A binder for this site on an SRPBCC family protein from a Nitrospirota bacterium faced a mixed chemical problem: covering aromatic and aliphatic side chains on strands and helices while satisfying an exposed strand edge and scattered charges. All structures and binding effects described here were computed, and none was measured.

The target sequence was: MPEIKQSIVINAPASKVFELVTNPANWSRYVTNLVDVKGMSPDIPAKGSTFTYQYKMMGFKFEGKGTVTENVKDKSFSLSFESVVPIKEGYRFDDKGDGATEFSFYLEFGIPGPMGAIFDNRLIEKLSVMDAKNILEKIKAMCEWS

The starting design, a 71-residue minibinder, was: MGLSAILKYIILKAVRLAVKKGGFSLDELHELLKELLGDNFTVTPDEDLNDEDVLEELEDQLEEYVKEAKE

Predicted structure:
């Protein structure tokens, strides 16, 4: 099962990074191609809360449901996404001291058996790493300029 | 988030098939994406994807995206 991990040092406290990343209103500012988050359950962003997301790319709109699977204040935040390609993603916030945080992004995705023969898992991993690096730089910039 | 990269890859595969067939219908593309993304996921085209010139431009953009990952 393909897995990726990317990390970046953000010169901001873990609580600031956590508050930014766990607020759905911020997600479209840094998540590539995400244009809307709606249909949020009242308990968002608690564990078990749900939302509807909308991506737009290359002339297509994609709408689906996500679930918060982990929320430990200033430590971790994780999501799962409903699709035929199961996607789980996680964030970790490691306080470095001196007002800095090591922010880590984890992504795990499964390829369904019938589709596995046509999918290039190594290429998908490389594309996901490229996208993750870009997103982490945006989060860093947002935390450090506010 | 990792969803964007996966979705772009799936779109590339579908567009390549459409370009090869010289008019892959919007319905066929929609059904392929729906099978890959499941019943609780909605995909809606914003453009007339029966236009072969539009499909070829999409293929070129997606191939360049993929090429960057291979470098």
């Amino acid at each position: 099962m393909p897995e990726i991990k990317q990390s970046i040092v953000i010169n901001a406290p873990a609580s600031k990074v956590f508050e930014l990343v766990t607020n759905p209103a911020n997600w479209s500012r840094y998540v590539t191609n995400l244009v809307d988050v709606k249909g949020m359950s009242p308990d968002i962003p608690a564990k078990g809360s749900t939302f509807t997301y909308q991506y737009k790319m290359m002339g297509f709109k994609f709408e689906g449901k996500g679930t918060v699977t982990e929320n430990v204040k200033d430590k971790s935040f994780s999501l799962s996404f409903e699709s035929v390609v199961p996607i789980k993603e996680g964030y970790r916030f490691d306080d470095k001291g001196d007002g800095a945080t090591e922010f880590s992004f984890y992504l795990e995705f499964g390829i369904p058996g019938p589709m596995g023969a046509i999918f290039d898992n190594r290429l998908i991993e490389k594309l996901s790493v490229m996208d993750a690096k870009n997103i982490l730089e945006k989060i860093k910039a947002m935390c450090e300029w506010s | 988030m990792g969803l964007s990269a996966i979705l772009k890859y799936i779109i590339l595969k579908a567009v390549r098939l459409a370009v090869k067939k010289g008019g892959f219908s919007l319905d066929e593309l929609h059904e392929l994406l729906k099978e890959l993304l499941g019943d609780n996921f909605t995909v809606t085209p914003d453009e007339d994807l029966n236009d072969e010139d539009v499909l070829e431009e999409l293929e070129d953009q997606l191939e360049e995206y993929v090429k960057e990952a291979k470098e």

Its first helix lay between the target's sheet and helices, and a short strand paired with target Lys61 and Glu63. Each variant mutated the current lead, initially this design, and was compared with it.

Ile11Val/Leu62Phe left predicted binding unchanged. The smaller Val11 kept target Phe62 and exchanged Met57 for Met58, while the binder's new Phe62 lost leucine's contact with Met58. Neither mutation was kept.

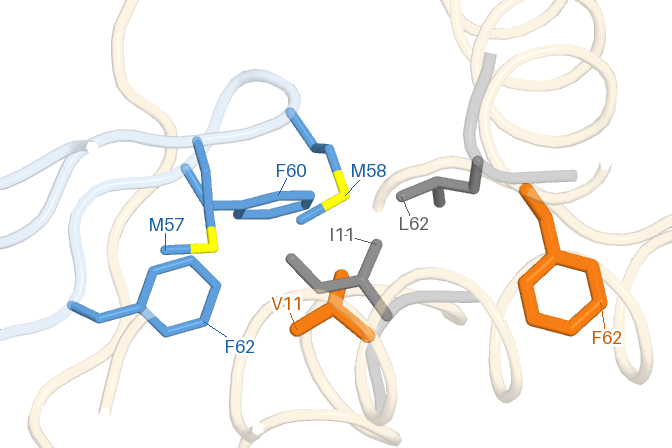
Ile11Val/Leu62Phe near target Met57, Met58, Phe60 and Phe62, with old side chains gray, new ones orange and target residues blue. The close-ups each come from a single predicted structure, whose polar contacts are dashed; the description keeps to bonds found in a majority of the models.

Leu29Glu/Asp46Asn ranked about level and was set aside. Glu29 gave up packing on target Phe60, and neutral Asn46 lost the salt bridge to target Lys56 but retained the backbone hydrogen bond to Gly59. Both lost contacts therefore seemed dispensable here.

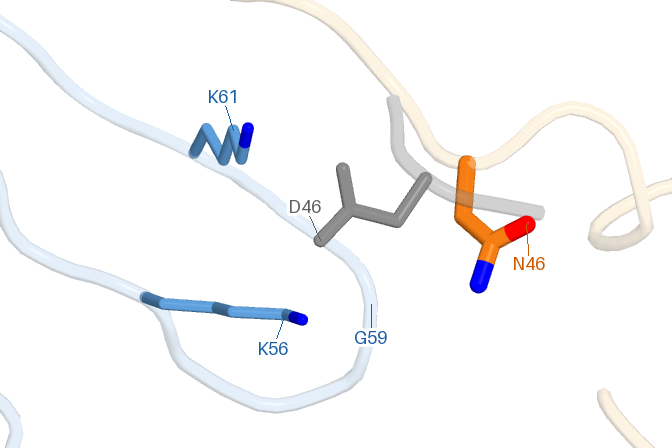
Asp46Asn with target Lys56, Gly59 and Lys61.

With Met1Ala/Leu7Phe, predicted binding stayed much the same, as did the lead. Ala1 added target Phe105, and its backbone hydrogen bond moved from Tyr55 to Glu89. Phe7 kept leucine's partners and added target Tyr53, suggesting room for a ring.

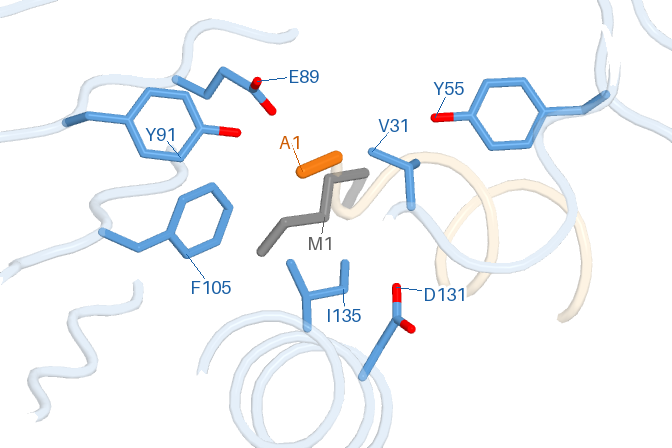
Met1Ala with target Val31, Tyr55, Glu89 and Phe105.

Leu3Met/Leu49Ile made no appreciable difference to the ranking and was dropped. Flexible Met3 reached target Phe81 as well as Tyr53, Tyr55 and Ile87, while position 49 shifted from target Phe60 to Gly59.

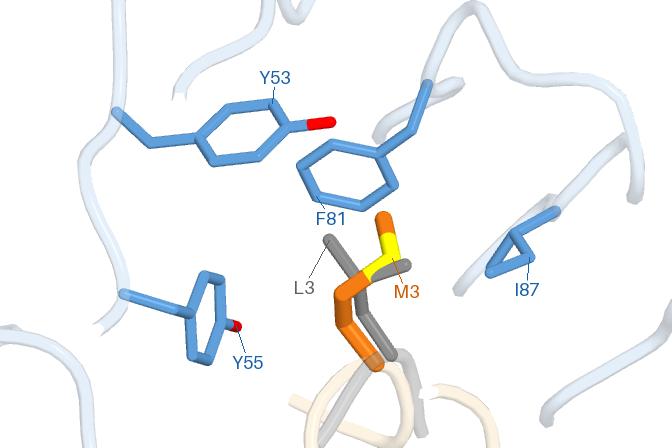
Leu3Met among target Tyr53, Tyr55, Phe81 and Ile87.

Ser4Thr/Phe41Leu/Leu62Phe also ranked alongside the lead without replacing it. Thr4 hydrogen-bonded to the backbone of target Thr32 instead of to Asn33. Leu41 traded target Phe62 for Ser83, and position 62 still touched target Met58.

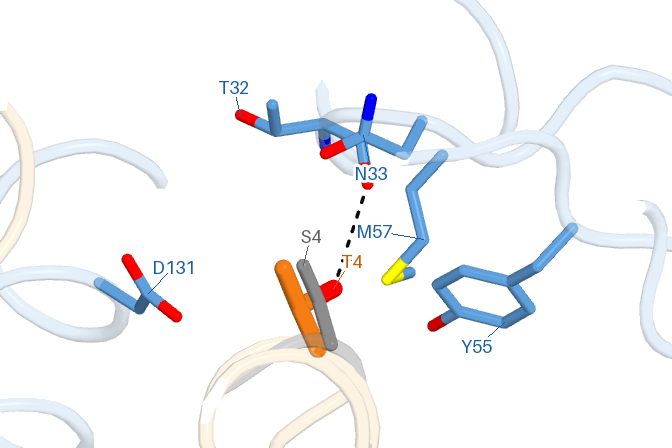
Ser4Thr with target Thr32, Asn33, Tyr55 and Asp131.

Leu7Val/Glu35Arg/Leu49Val ranked worse and was discarded. The complex could not be modelled with confidence, so the new contacts were unknown. Leu7 had lain against target Tyr55, Met57 and Phe62, and valine may have been too short there, but the charge reversal at 35 or the shortening of Leu49, which had touched target Phe60, could also have contributed.

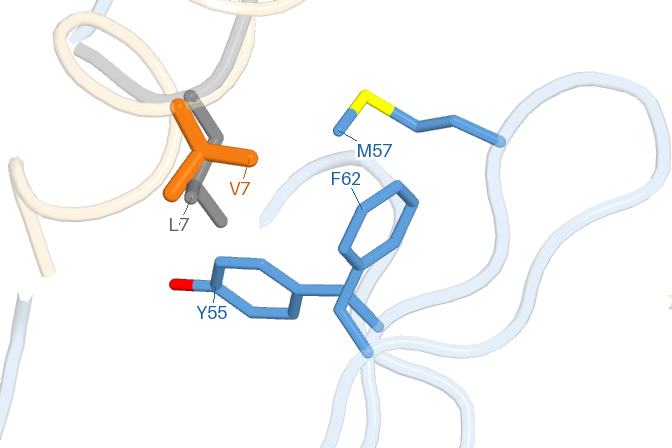
Leu7Val beside target Tyr55, Met57 and Phe62.

Leu33Ile improved predicted binding and became the current lead. In the binder's second helix, leucine had touched target Phe60, whereas isoleucine reached Phe62 too. Moving the branch closer to the backbone plausibly fitted these rings better, though contacts elsewhere also shifted.

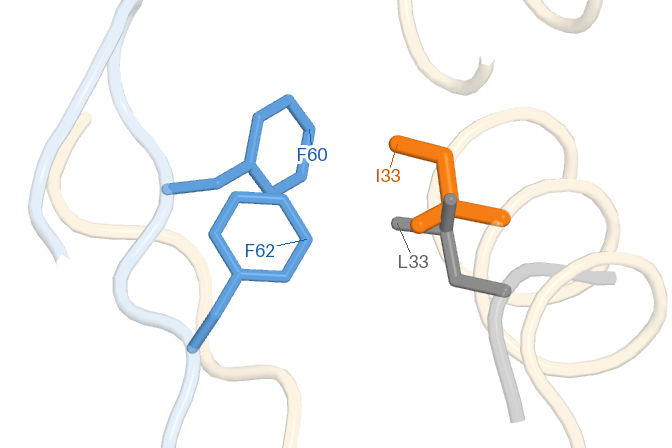
Leu33Ile against target Phe60 and Phe62.

Leu3Ile/Thr42Lys ranked far worse and was rejected. Ile3 lost target Phe81, which Leu3 touched in this lead, and binder Ser4 lost its packing on target Thr32 and Asn33. Lys42 preserved the backbone pairing with target Glu63. These modest shifts did not readily explain so large a drop.

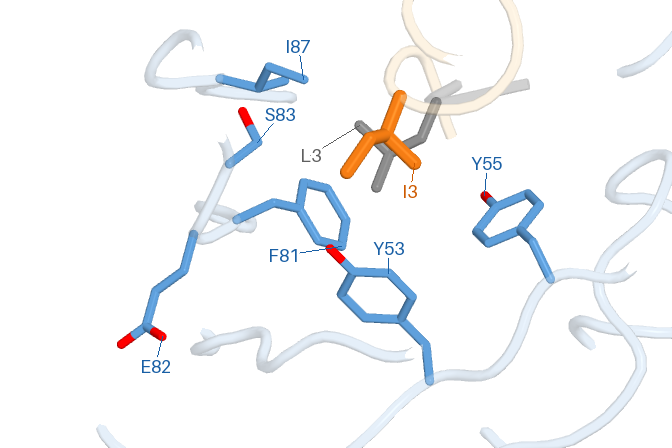
Leu3Ile with target Tyr53, Tyr55, Phe81 and Ile87.

Leu3Ile/Ser4Gln/Phe41Ile ranked better, and all three mutations were carried forward. This time Ile3 retained target Phe81, so isoleucine was evidently tolerable there. Gln4, longer than serine, hydrogen-bonded to both target Asn33 and Asp131 and packed on Tyr55 and Met57. Ile41 exchanged target Tyr53 for Phe62, and binder Lys8 gained a salt bridge to Asp131. The richer polar network was a plausible cause, but no mutation was tested alone.

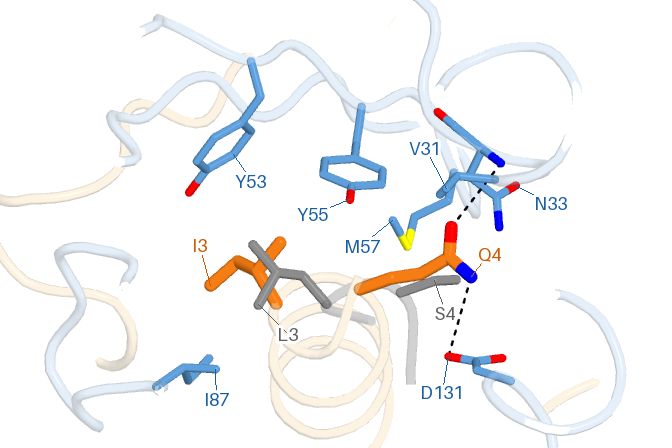
Ser4Gln and Leu3Ile with target Asn33, Tyr53, Tyr55, Met57, Ile87 and Asp131.

Predicted binding improved with Ile11Val/Glu68Thr, which became the current lead. Val11 released target Met57 but held Met58 and Phe62. In the third helix, Glu68 had only grazed target Lys126 and Met130, whereas Thr68 packed on Lys126. Ile11Val had earlier been part of a neutral pair, so the gain may have come from Thr68 or depended on the changed background.

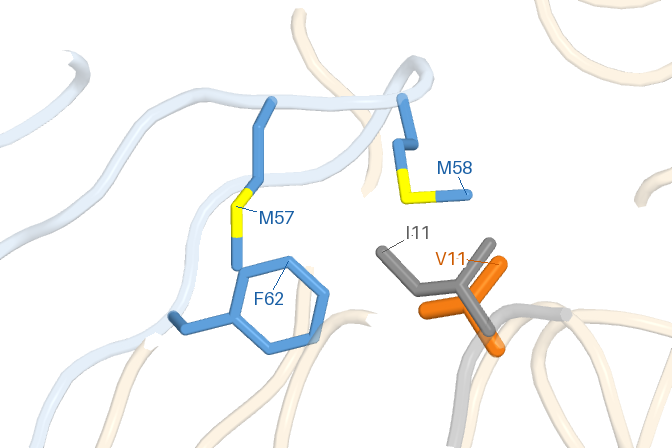
Ile11Val beside target Met57, Met58 and Phe62.

Gln4Ile/Val54Ala/Tyr65Phe left the ranking essentially unchanged and was not adopted. Ile4 replaced hydrogen bonds to target Thr32 and Asn33 with extra packing, hinting that polarity was optional there. Ala54 largely withdrew from target Gly59, while Phe65 added target Leu127 to Leu123.

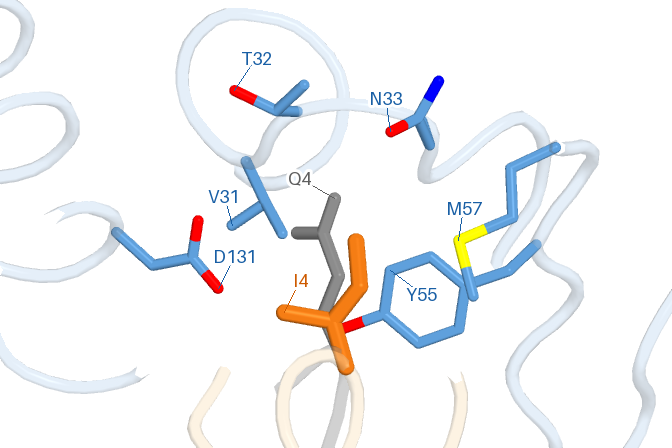
Gln4Ile with target Thr32, Asn33, Tyr55, Met57 and Asp131.

Tyr9Met had no clear effect on predicted binding, and tyrosine stayed. Methionine lost the hydrogen bond to the backbone of target Asp120 but still covered Phe119, Leu123 and Ile124, suggesting that hydrophobic coverage was sufficient.

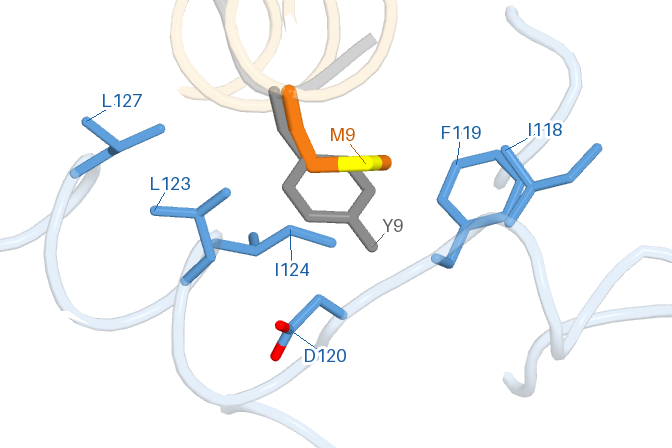
Tyr9Met with target Phe119, Asp120, Leu123 and Ile124.

Lys8Arg/Ile10Met/Pro45Trp reduced predicted binding and was abandoned. Arg8 kept the salt bridge to target Asp131 but lost Met57, Met10 stayed on target Phe119, and Trp45 packed on target Phe60, which proline had only brushed. Binder Gln4 lost its hydrogen bonds to target Thr32 and Asn33. The added bulk may have disturbed the fit, though no single mutation could be blamed.

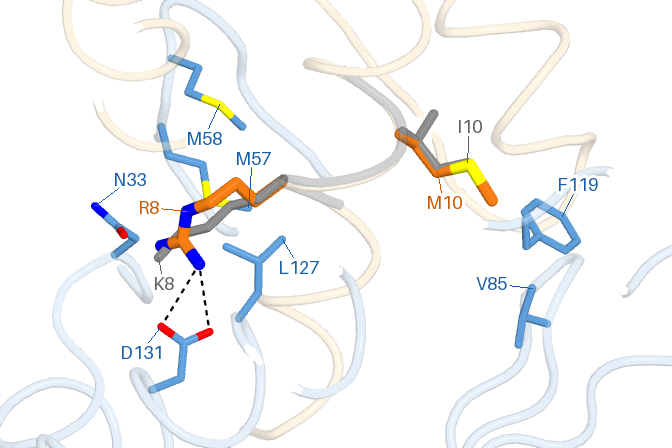
Lys8Arg and Ile10Met with target Met57, Met58, Phe119 and Asp131.

Ile10Gln/Glu71Gln ranked better and took over as the current lead. Gln10 left target Phe119 and only skimmed Val84 and Val85, while the terminal Gln71 lost a backbone hydrogen bond to target Lys126. These losses did not explain the gain. It may have been indirect, since binder Met1, Ile6 and Lys8 picked up target Leu79, Val85 and Leu127, respectively.

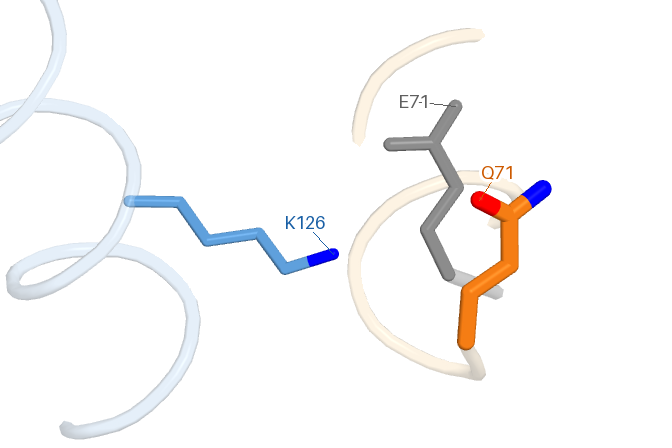
Glu71Gln near target Lys126.

Ile6Leu/Asn40Asp/Glu47Pro ranked about the same and was not kept. Leu6 added target Ile87 to Val85 and Ile124, Asp40 placed a negative charge near target Glu82, and Pro47 made only glancing contact with target Lys61.

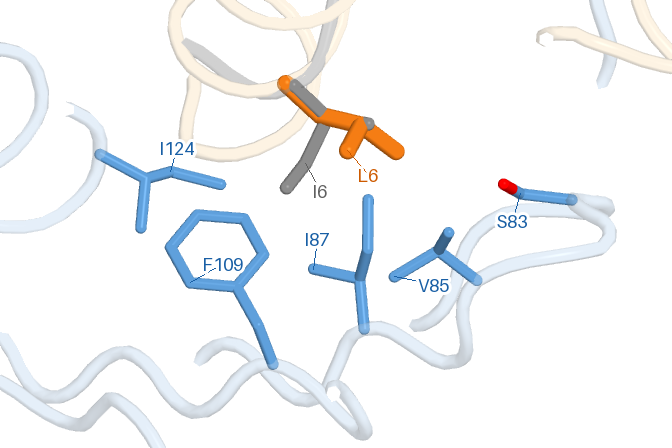
Ile6Leu with target Val85, Ile87 and Ile124.

Asn40Asp alone left predicted binding unchanged, so asparagine remained. Both side chains packed on target Glu82, and the neighbouring like charges carried no evident penalty, perhaps because water screened them at this loop.

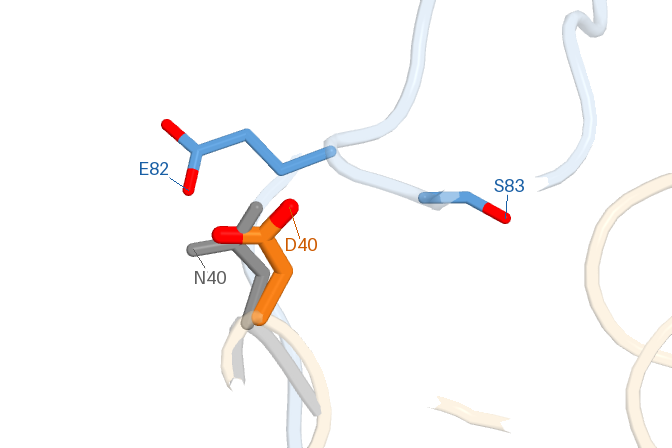
Asn40Asp beside target Glu82 and Ser83.

Met1Gly/Thr42Lys ranked worse and was discarded. Met1 had filled a pocket lined by target Trp27, Leu34, Phe51, Tyr53, Tyr55, Leu79 and Phe81, whereas glycine offered only a backbone hydrogen bond to Glu89. Emptying the pocket was a plausible cost, although alanine had been tolerated in the starting design, where Met1 made little contact. Lys42 again kept its pairing with target Glu63, but its presence in both this variant and the earlier large drop made it a suspect too.

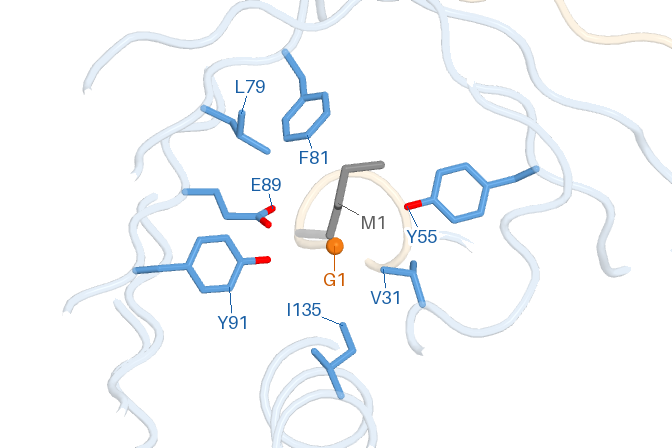
Met1Gly with target Tyr55, Leu79, Phe81 and Glu89.

The best design overall carried Leu3Ile/Ser4Gln/Ile10Gln/Ile11Val/Leu33Ile/Phe41Ile/Glu68Thr/Glu71Gln. It ranked far better than the start, and its interface was predicted with confidence.

Its sequence was: MGIQAILKYQVLKAVRLAVKKGGFSLDELHELIKELLGDNITVTPDEDLNDEDVLEELEDQLEEYVKTAKQ

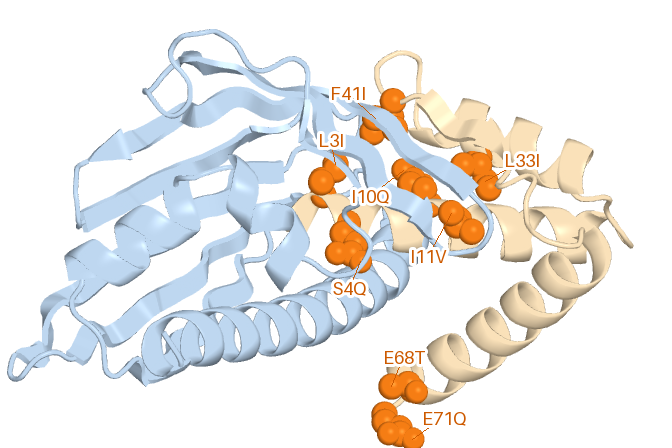
The final complex, with the target pale blue, the binder pale orange and side chains differing from the start as orange spheres.

The predictions favored a hydrophobic first helix, with Met1 in the target's aromatic pocket, an aliphatic residue at 3 against target Tyr53 and Tyr55, and leucine or phenylalanine at 7 against target Tyr55, Met57 and Phe62. Position 9 accepted tyrosine or methionine over target Leu123 and Ile124, and valine sufficed at 11. Binder Gln4 and Lys8 complemented target Asn33 and Asp131, although isoleucine was tolerated at 4. Isoleucine at 33, beside target Phe60, was the only gain traced to a single mutation. Binder residues 42 and 44 maintained backbone pairing with target Glu63 and Lys61, while neutral polar residues at 10, 68 and 71 accompanied better rankings.

The predictions argued against lysine at 42, glycine at 1, valine at 7 and added bulk at 8 and 45, with the caution that each appeared only alongside other mutations.